The target was the bacterial ribonuclease P protein component, with the sequence: MNKQYRVKRNEDIEAILKKKDSYSNKYFVVYKKENHEANNFRYAISVGKKIGNAVIRNKVKRQLRSAIDSILLPTSKMDVFVVAKKSILDISYAEMVKQLIYMFNKLNIENKGAKL

The starting binder was an antibody Fv, with the sequence: VH: EVQLQESGPSLVKPSQTLSLTCSVTGDSITSGYWSWIRKFPGNKLEYMGYINSSGSTRYHPSLKSRISITRDTSKNQYYLQLNSVTTEDTATYYCASLTRDVWGAGTTVTVSS VL: DIVLTQSPATLSVTPGDSVSLSCRASQSLSVFFHWYQQKSHESPRLLIKYIDTRESGIPSRFSGSGSGTDFTLSINSVETEDFGMYFCQQTNNFPFTFGGGTKLEIK

Structure prediction before any mutation:
Amino acid sequence: MNKQYRVKRNEDIEAILKKKDSYSNKYFVVYKKENHEANNFRYAISVGKKIGNAVIRNKVKRQLRSAIDSILLPTSKMDVFVVAKKSILDISYAEMVKQLIYMFNKLNIENKGAKL
Amino acid sequence: EVQLQESGPSLVKPSQTLSLTCSVTGDSITSGYWSWIRKFPGNKLEYMGYINSSGSTRYHPSLKSRISITRDTSKNQYYLQLNSVTTEDTATYYCASLTRDVWGAGTTVTVSS
Amino acid sequence: DIVLTQSPATLSVTPGDSVSLSCRASQSLSVFFHWYQQKSHESPRLLIKYIDTRESGIPSRFSGSGSGTDFTLSINSVETEDFGMYFCQQTNNFPFTFGGGTKLEIK
């Protein structure tokens, strides 16, 4: 669990949303905001109750955290907020990682997949 | 359509510097990652390093003391310099943009007395 | 460095045969694993990226699978144009590394 990459304060999450710099596909919405105060990449996740019961939501949260952790570049000064959609239940973990790379590239968020 | 083409000498003497040019058409080298990769006799591929959109480089650790990758954005070219070559540097050298899946045709360089 | 070990070194087959090529990594890889083809006198060509995603223009007879340290390229009903070298690559850690290759040749 890489807690150093977590956005902790609600006002920080609200600041990301107010920037309105986002992209949406079938599986999630990704919001971003450049953050010049932080030394590193930071993120938060939202998995709403419409996704499923608590067991399902906790599994999706764990998968999303692991997926973001696998592609992030620690020195990027970017705050990112990821909101899951119900269709995320229809894809494997590996597909989730590939879809996040696609979304990060679409938003010009530096990530491990962009270094090819 | 993006195209890459290597140019430079086919024969280099030991201890000299190998210098190659990659000419890029159809896209700007100020976007993305631009690589040098070589294939040794016996079909072993080695990723040598890259230059990215900001001009920053990263090199294979085994080559770090001898390699330099540079660019000239006005000519849309990037370059490989490999110092102090030995016969073990004999290979086909490719320039490539892996994210675009575009490779040059390759140029064979022999290091021999 | 991450070592990729390909097996077998050579596969001799008749067109129409189905084959599997193996690549094993010295440590676990996320999705940062790819397959390339290189025919005689040509540059390498990306076949499969991120374990199992076919590159645009690659025939559906090519498929990738695997996870962790074990990866497979499958060719269903080999065609004559498929003979050549196949390399795996990882981009999980720098330096990026390639496997030693598998030669697919006509029996």

Residues are numbered sequentially along each chain. The prefixes H: and L: mark the antibody's heavy and light chains, and unprefixed residues belong to the target. All structures and binding effects were predicted by computation, and none is an experimental finding.

The starting site comprised a helix and the C-terminal tail. On the helix, L:Val31, L:Phe32 and L:Tyr50 covered Ala94, Val97, Lys98 and Ile101, while L:Asp52 formed a salt bridge with Lys98 and L:Thr53 hydrogen-bonded to it. On the tail, L:Asn92 hydrogen-bonded to Lys112, H:Tyr33 lay against Lys115 and H:Leu98 against Leu116. H:Arg58 sat near the like-charged Lys115.

## H:Tyr33 and L:Val31

Next to the starting design, the H:Y33A, L:V31T mutant was predicted to bind far worse, and was discarded. It could not be placed reliably on the target. Alanine removed the ring lying against Lys115, and threonine put a hydroxyl where valine had met Ala94, Val97 and Lys98; either could have been responsible.

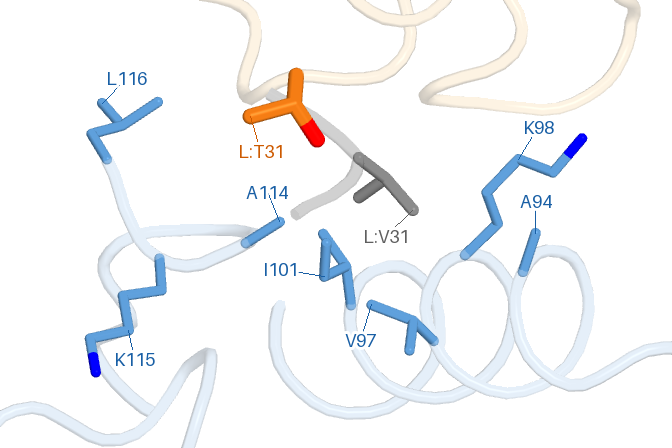
L:V31T near Ala94, Val97 and Lys98, with the old side chain gray, the new one orange and target residues blue. The close-ups each come from a single predicted structure, whose polar contacts are dashed; the text counts only contacts that most of the models share.

## L:Phe32

When L:F32G was introduced, predicted binding was greatly weakened, and the starting design was retained. This CDR-L1 ring had rested on Ile101 and Lys112, and no dependable pose emerged without it. It probably supplied nonpolar surface spanning helix and tail, although glycine may also have loosened the loop.

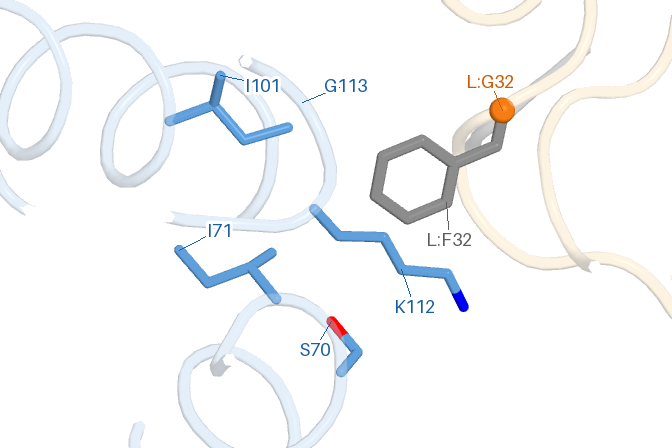
L:F32G overlaid on the earlier pose, near Ile101 and Lys112.

## H:Asn52 and L:Ser30

The effect of H:N52F with L:S30N was to improve predicted binding, and this mutant became the best design so far. Neither original residue had made lasting contact. H:Phe52, in CDR-H2, now lay across Asn108, Ile109 and Glu110, whereas L:Asn30 only grazed Ser70 and Tyr93. New hydrogen bonds joined the H:Gly32 backbone to Asn108, H:Tyr33 to the Asn111 backbone and H:Tyr50 to Glu110. The ring was the likelier cause, though it was not tested alone.

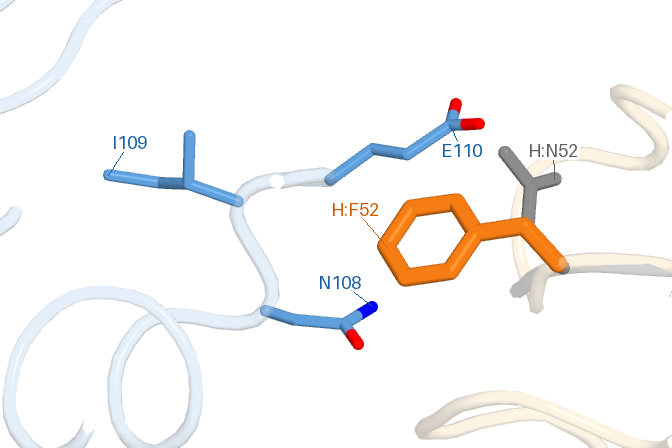
H:N52F beside Asn108, Ile109 and Glu110, with the old binder overlaid on the new pose.

## H:Phe52 and H:Ser56

Compared with the best design so far, the H:F52Y, H:S56A mutant bound worse in the model, and was dropped. Tyrosine added hydrogen bonds to the backbone of Asn108 and Glu110, but alanine could not maintain serine's bond to Glu110. H:Tyr50 also lost Glu110, and H:Gly32 its bond to Asn108, suggesting that the new bonds did not compensate for the old network.

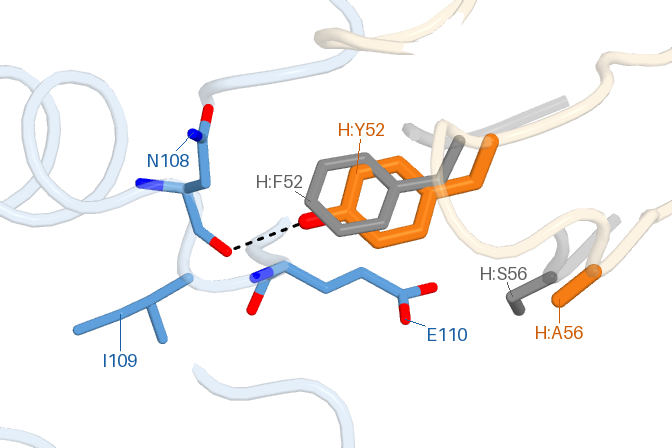
H:F52Y and H:S56A beside Asn108, Ile109 and Glu110.

## H:Leu98 and L:Val31

When H:L98I and L:V31L were introduced, predicted binding was essentially unchanged, and neither was kept. In CDR-H3, a glancing contact with Ala114 and Lys115 gave way to packing against Lys115 and Leu116 and a backbone hydrogen bond to Lys115. L:Leu31 added Lys98 to its neighbors Ala94 and Val97. Why these contacts brought no gain was unclear.

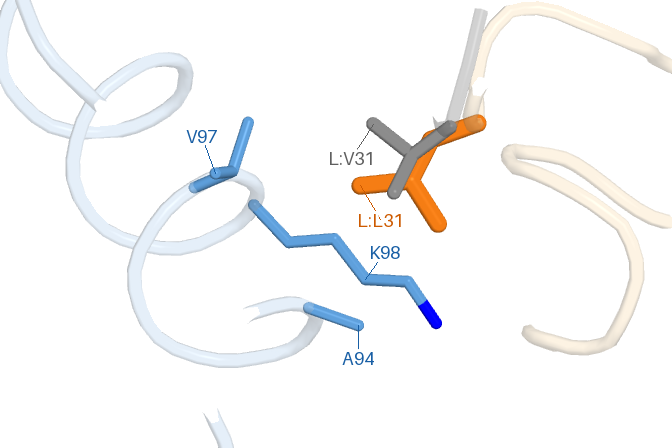
L:V31L beside Ala94, Val97 and Lys98.

## H:Ser35, H:Phe52, H:Thr99 and L:Thr91

Together, H:S35W, H:F52L, H:T99H and L:T91Y sharply reduced predicted binding, and were rejected. No credible complex was obtained. Leucine replaced the ring covering Asn108 to Glu110, while the other swaps put bulky rings at positions with little or no target contact, possibly crowding the space around the tail.

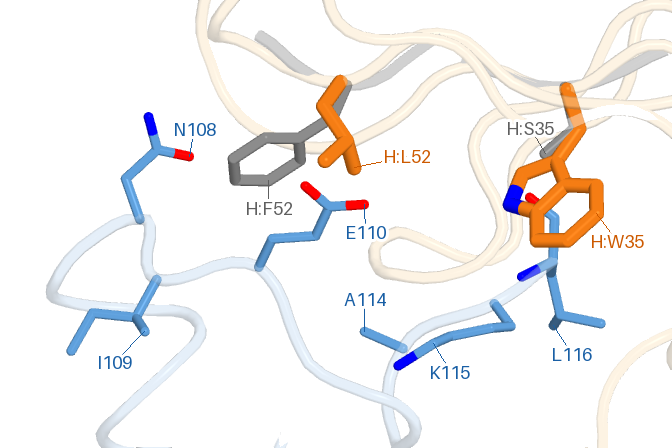
H:F52L and H:S35W overlaid on the earlier pose, with Asn108, Glu110 and Leu116.

## H:Gly32 and H:Tyr33

Next to the best design so far, the H:G32E, H:Y33V mutant was predicted to bind worse, and was set aside. Glutamate lost glycine's backbone bond to Asn108. Valine, lacking tyrosine's reach and hydroxyl, gave up the packing on Glu110 and Ala114 and the bond to Asn111. H:Tyr50 and H:Ser53 also released Glu110 and Asn108, which apparently outweighed new light-chain contacts with Leu116.

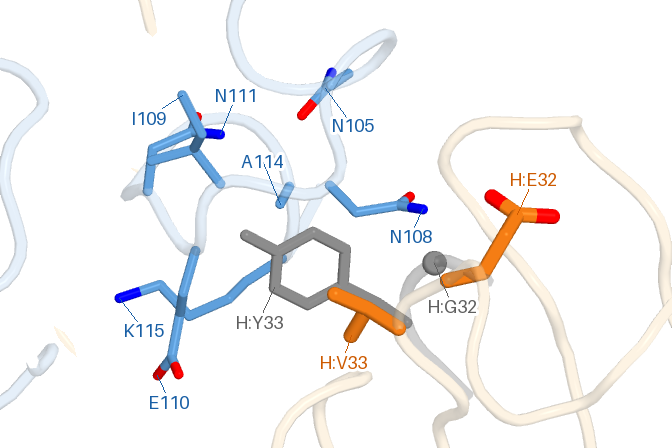
H:Y33V and H:G32E near Asn108, Glu110, Asn111 and Ala114.

## H:Ser35, H:Tyr50, H:Ala96 and L:Thr53

With H:S35T, H:Y50W, H:A96L and L:T53N introduced, modelled binding stayed about the same, and the swaps were not retained. H:Thr35 and H:Leu96 made no stable target contact, like their predecessors. Tryptophan preserved the hydrogen bond to Glu110, and asparagine that to Lys98, so exchanging one donor or acceptor for another seemed tolerable here.

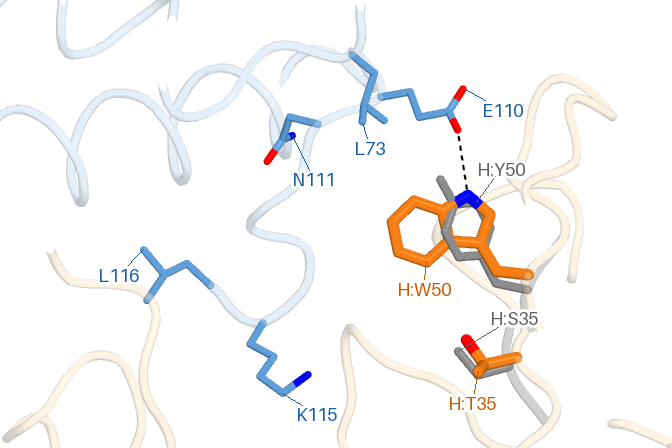
H:Y50W and H:S35T near Glu110, Lys115 and Leu116.

## L:Phe96

What L:F96P did to predicted binding was improve it, making this the best design so far. The CDR-L3 phenylalanine had only brushed Lys112, whereas proline packed against Leu116. H:Tyr33 and H:Tyr50 also gained Leu116, and the H:Leu98 backbone bonded to Lys115. The smaller ring probably opened a hydrophobic pocket for the target's terminal leucine.

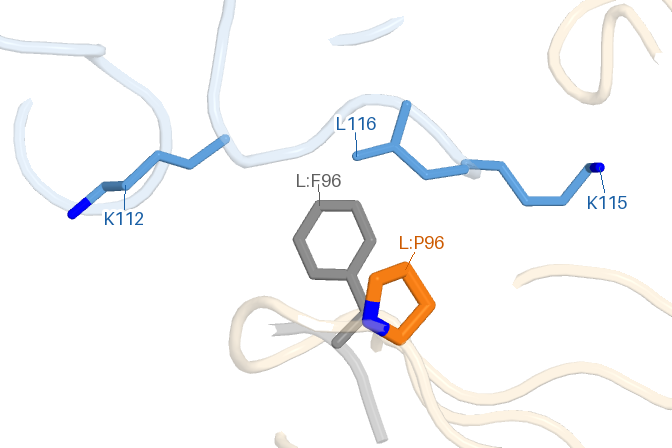
L:F96P with Lys112, Lys115 and Leu116.

## H:Tyr33, H:Leu98, H:Thr99 and L:Thr53

Against the best design so far, the H:Y33H, H:L98W, H:T99I, L:T53M mutant bound far worse in the model, and was discarded. Histidine scarcely reached Glu110 and Asn111, tryptophan met Asn105 and Ala114 instead of Leu116, and isoleucine lost threonine's backbone bond to Lys115. L:Thr91, L:Phe94 and L:Pro96 all lost Leu116. Methionine packing on Lys98 and a salt bridge from H:Asp101 to Lys115 apparently could not offset the disrupted pocket.

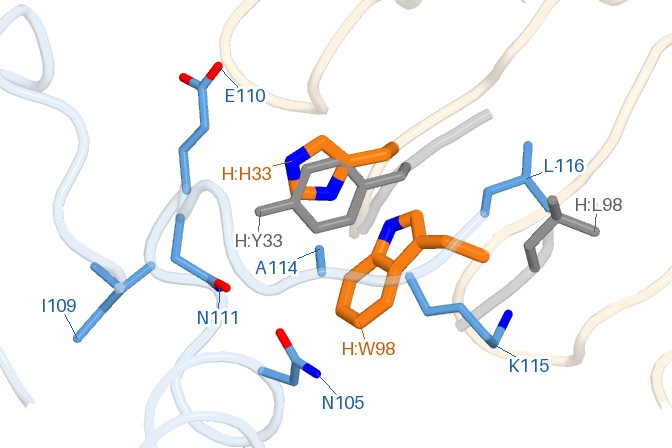
H:Y33H and H:L98W near Asn105, Glu110, Ala114 and Leu116.

## H:Tyr50, H:Ser53, L:His34 and L:Lys49

When H:Y50W, H:S53D, L:H34D and L:K49D were introduced, predicted binding fell steeply, and none was kept. The mutant had no reliable pose. Aspartates replaced a hydrogen-bond partner of Asn108 and neighbors of Lys115, perhaps burying too much charge. Tryptophan had been tolerated earlier, but that was before H:Tyr50 contacted Leu116.

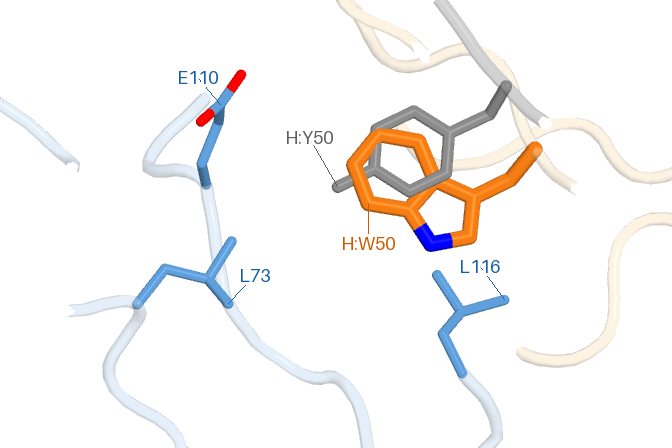
H:Y50W with Leu73, Glu110 and Leu116.

## H:Phe52, H:Ser53, H:Leu98 and L:Thr91

The combination of H:F52Y, H:S53F, H:L98N and L:T91S greatly reduced predicted binding, and was rejected. Tyrosine again bonded to the target backbone, and again H:Gly32 lost its bond to Asn108. H:Phe53 traded a hydrogen bond to Asn108 for packing, and L:Ser91 lost Leu116. H:Asn98 bonded to the backbone of Lys115 and Leu116, but no longer packed on Leu116. No single cause could be isolated.

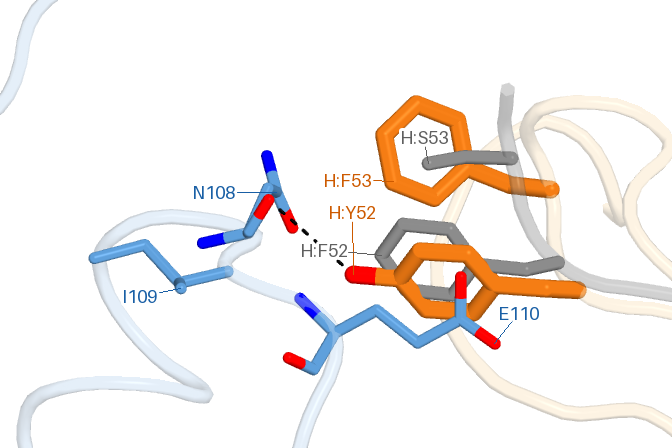
H:F52Y and H:S53F beside Asn108, Ile109 and Glu110.

## L:Thr53 and L:Pro96

Next to the best design so far, the L:T53I, L:P96F mutant was expected to bind far worse, and was dropped. Isoleucine packed more closely on Lys98, but the restored phenylalanine lost Leu116, as did L:Thr91 and L:Gln89, and L:Tyr36 lost its bond to Lys115. This fitted the view that phenylalanine obstructed the pocket, although isoleucine may have contributed.

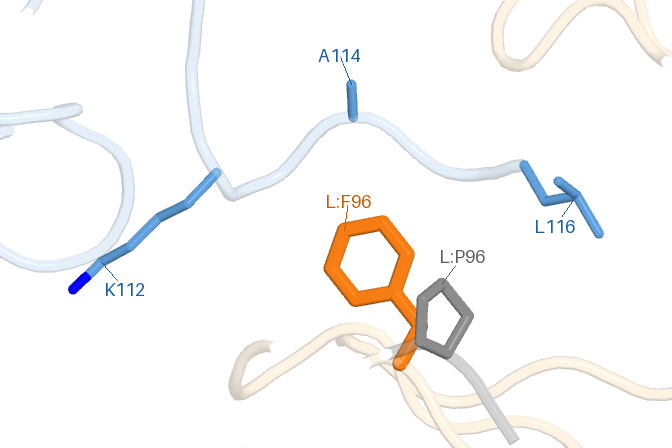
L:P96F with Lys112, Ala114 and Leu116.

## H:Tyr33 and L:Tyr50

Introducing H:Y33E and L:Y50N severely weakened predicted binding, and neither was retained. The complex could no longer be modelled with confidence. H:Tyr33 had contacted Glu110, Asn111, Ala114 and Leu116, and glutamate there might have repelled Glu110. L:Tyr50 had linked Lys98 and Ile101 to the Gly113 backbone, a span probably too long for asparagine.

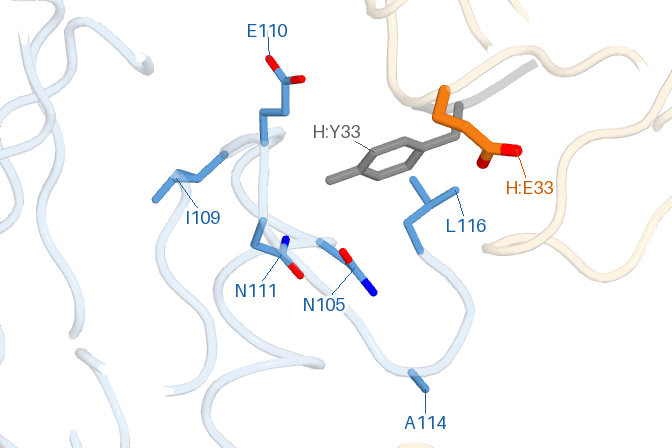
H:Y33E near Glu110, Asn111, Ala114 and Leu116.

## H:Ser31, H:Leu98, L:Asn30 and L:Thr53

The effect of H:S31M, H:L98N, L:N30S and L:T53D was to improve predicted binding, giving a new best design so far. Methionine packed against Asn108, which serine had only grazed. L:Asp53 turned a faint contact with Lys98 into a salt bridge, despite the nearby Glu95. H:Asn98 kept Leu116 but lost the backbone bond to Lys115, and L:Ser30 made no lasting contact. The salt bridge and methionine packing were plausible but unseparated contributors.

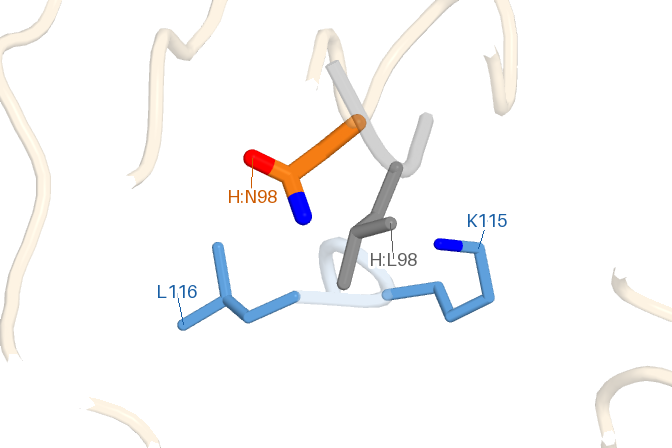
H:L98N beside Lys115 and Leu116.

## H:Gly32

The H:G32D mutant was predicted to bind about as well as the best design so far, and was not adopted. The bond to Asn108 survived, presumably because it used the binder's backbone. New hydrogen bonds from H:Asn98 to Lys115 brought no evident benefit.

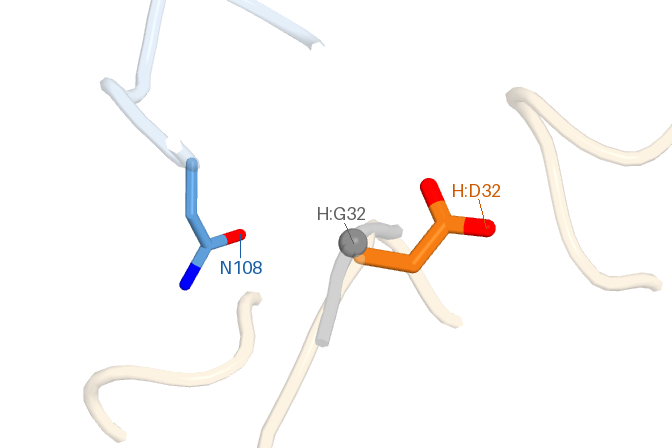
H:G32D beside Asn108.

## H:Tyr50, L:His34, L:Asp52 and L:Gln89

When H:Y50N, L:H34L, L:D52A and L:Q89K were introduced, predicted binding was greatly weakened, and the mutant was discarded. No trustworthy pose remained. The swaps removed a ring contacting Glu110 and Leu116, a neighbor of Lys115, a salt bridge to Lys98 and a hydrogen-bond partner of the Leu116 backbone. The added lysine may also have repelled Lys115.

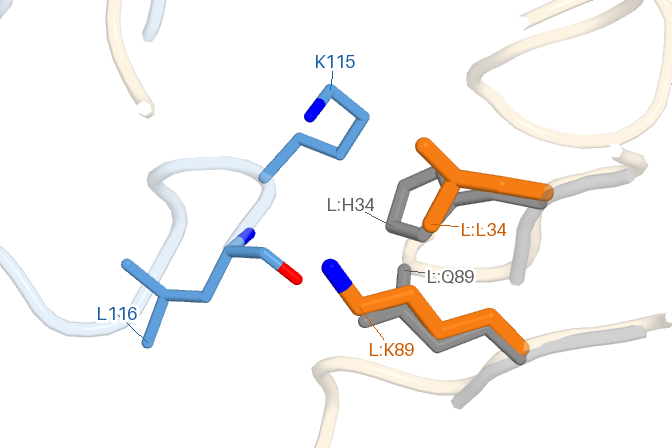
L:Q89K and L:H34L overlaid on the earlier pose, near Lys115 and Leu116.

## The final design

The best design overall carried H:S31M, H:N52F, H:L98N, L:T53D and L:F96P. It was predicted to bind far better than the start, with a confidently modelled interface.

Its sequence was: VH: EVQLQESGPSLVKPSQTLSLTCSVTGDSITMGYWSWIRKFPGNKLEYMGYIFSSGSTRYHPSLKSRISITRDTSKNQYYLQLNSVTTEDTATYYCASNTRDVWGAGTTVTVSS VL: DIVLTQSPATLSVTPGDSVSLSCRASQSLSVFFHWYQQKSHESPRLLIKYIDDRESGIPSRFSGSGSGTDFTLSINSVETEDFGMYFCQQTNNFPPTFGGGTKLEIK

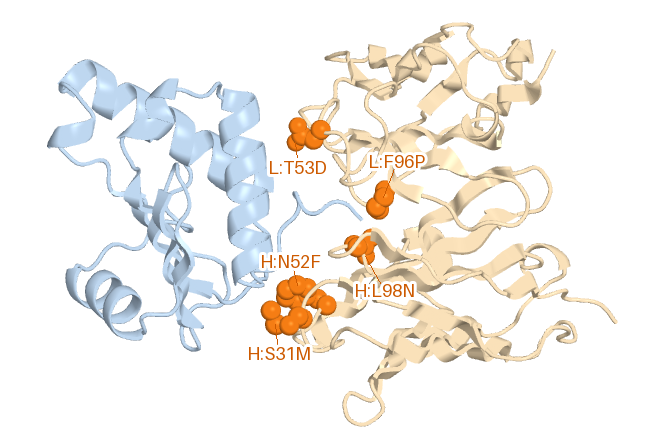
The final complex, with the target pale blue, the binder pale orange and side chains that differ from the start as orange spheres.

The predictions favored a binder that held both helix and tail. On the helix, this meant aromatic L:Phe32 and L:Tyr50 against Ile101, with acidic L:Asp52 and L:Asp53 beside Lys98. From Asn108 to Asn111, it meant packing by H:Met31 and H:Phe52, and hydrogen bonds from H:Tyr33, H:Tyr50, H:Ser53 and H:Ser56. Lys115 was met by H:Asp101 and L:Tyr36, while Leu116 occupied a largely aromatic pocket with compact L:Pro96.

The predictions argued against removing the L:Phe32 ring or returning phenylalanine to L:96. Less certainly, because the swaps came in groups, they disfavored replacing H:Tyr33, putting tyrosine at H:52, and adding bulk or charge around the Leu116 pocket.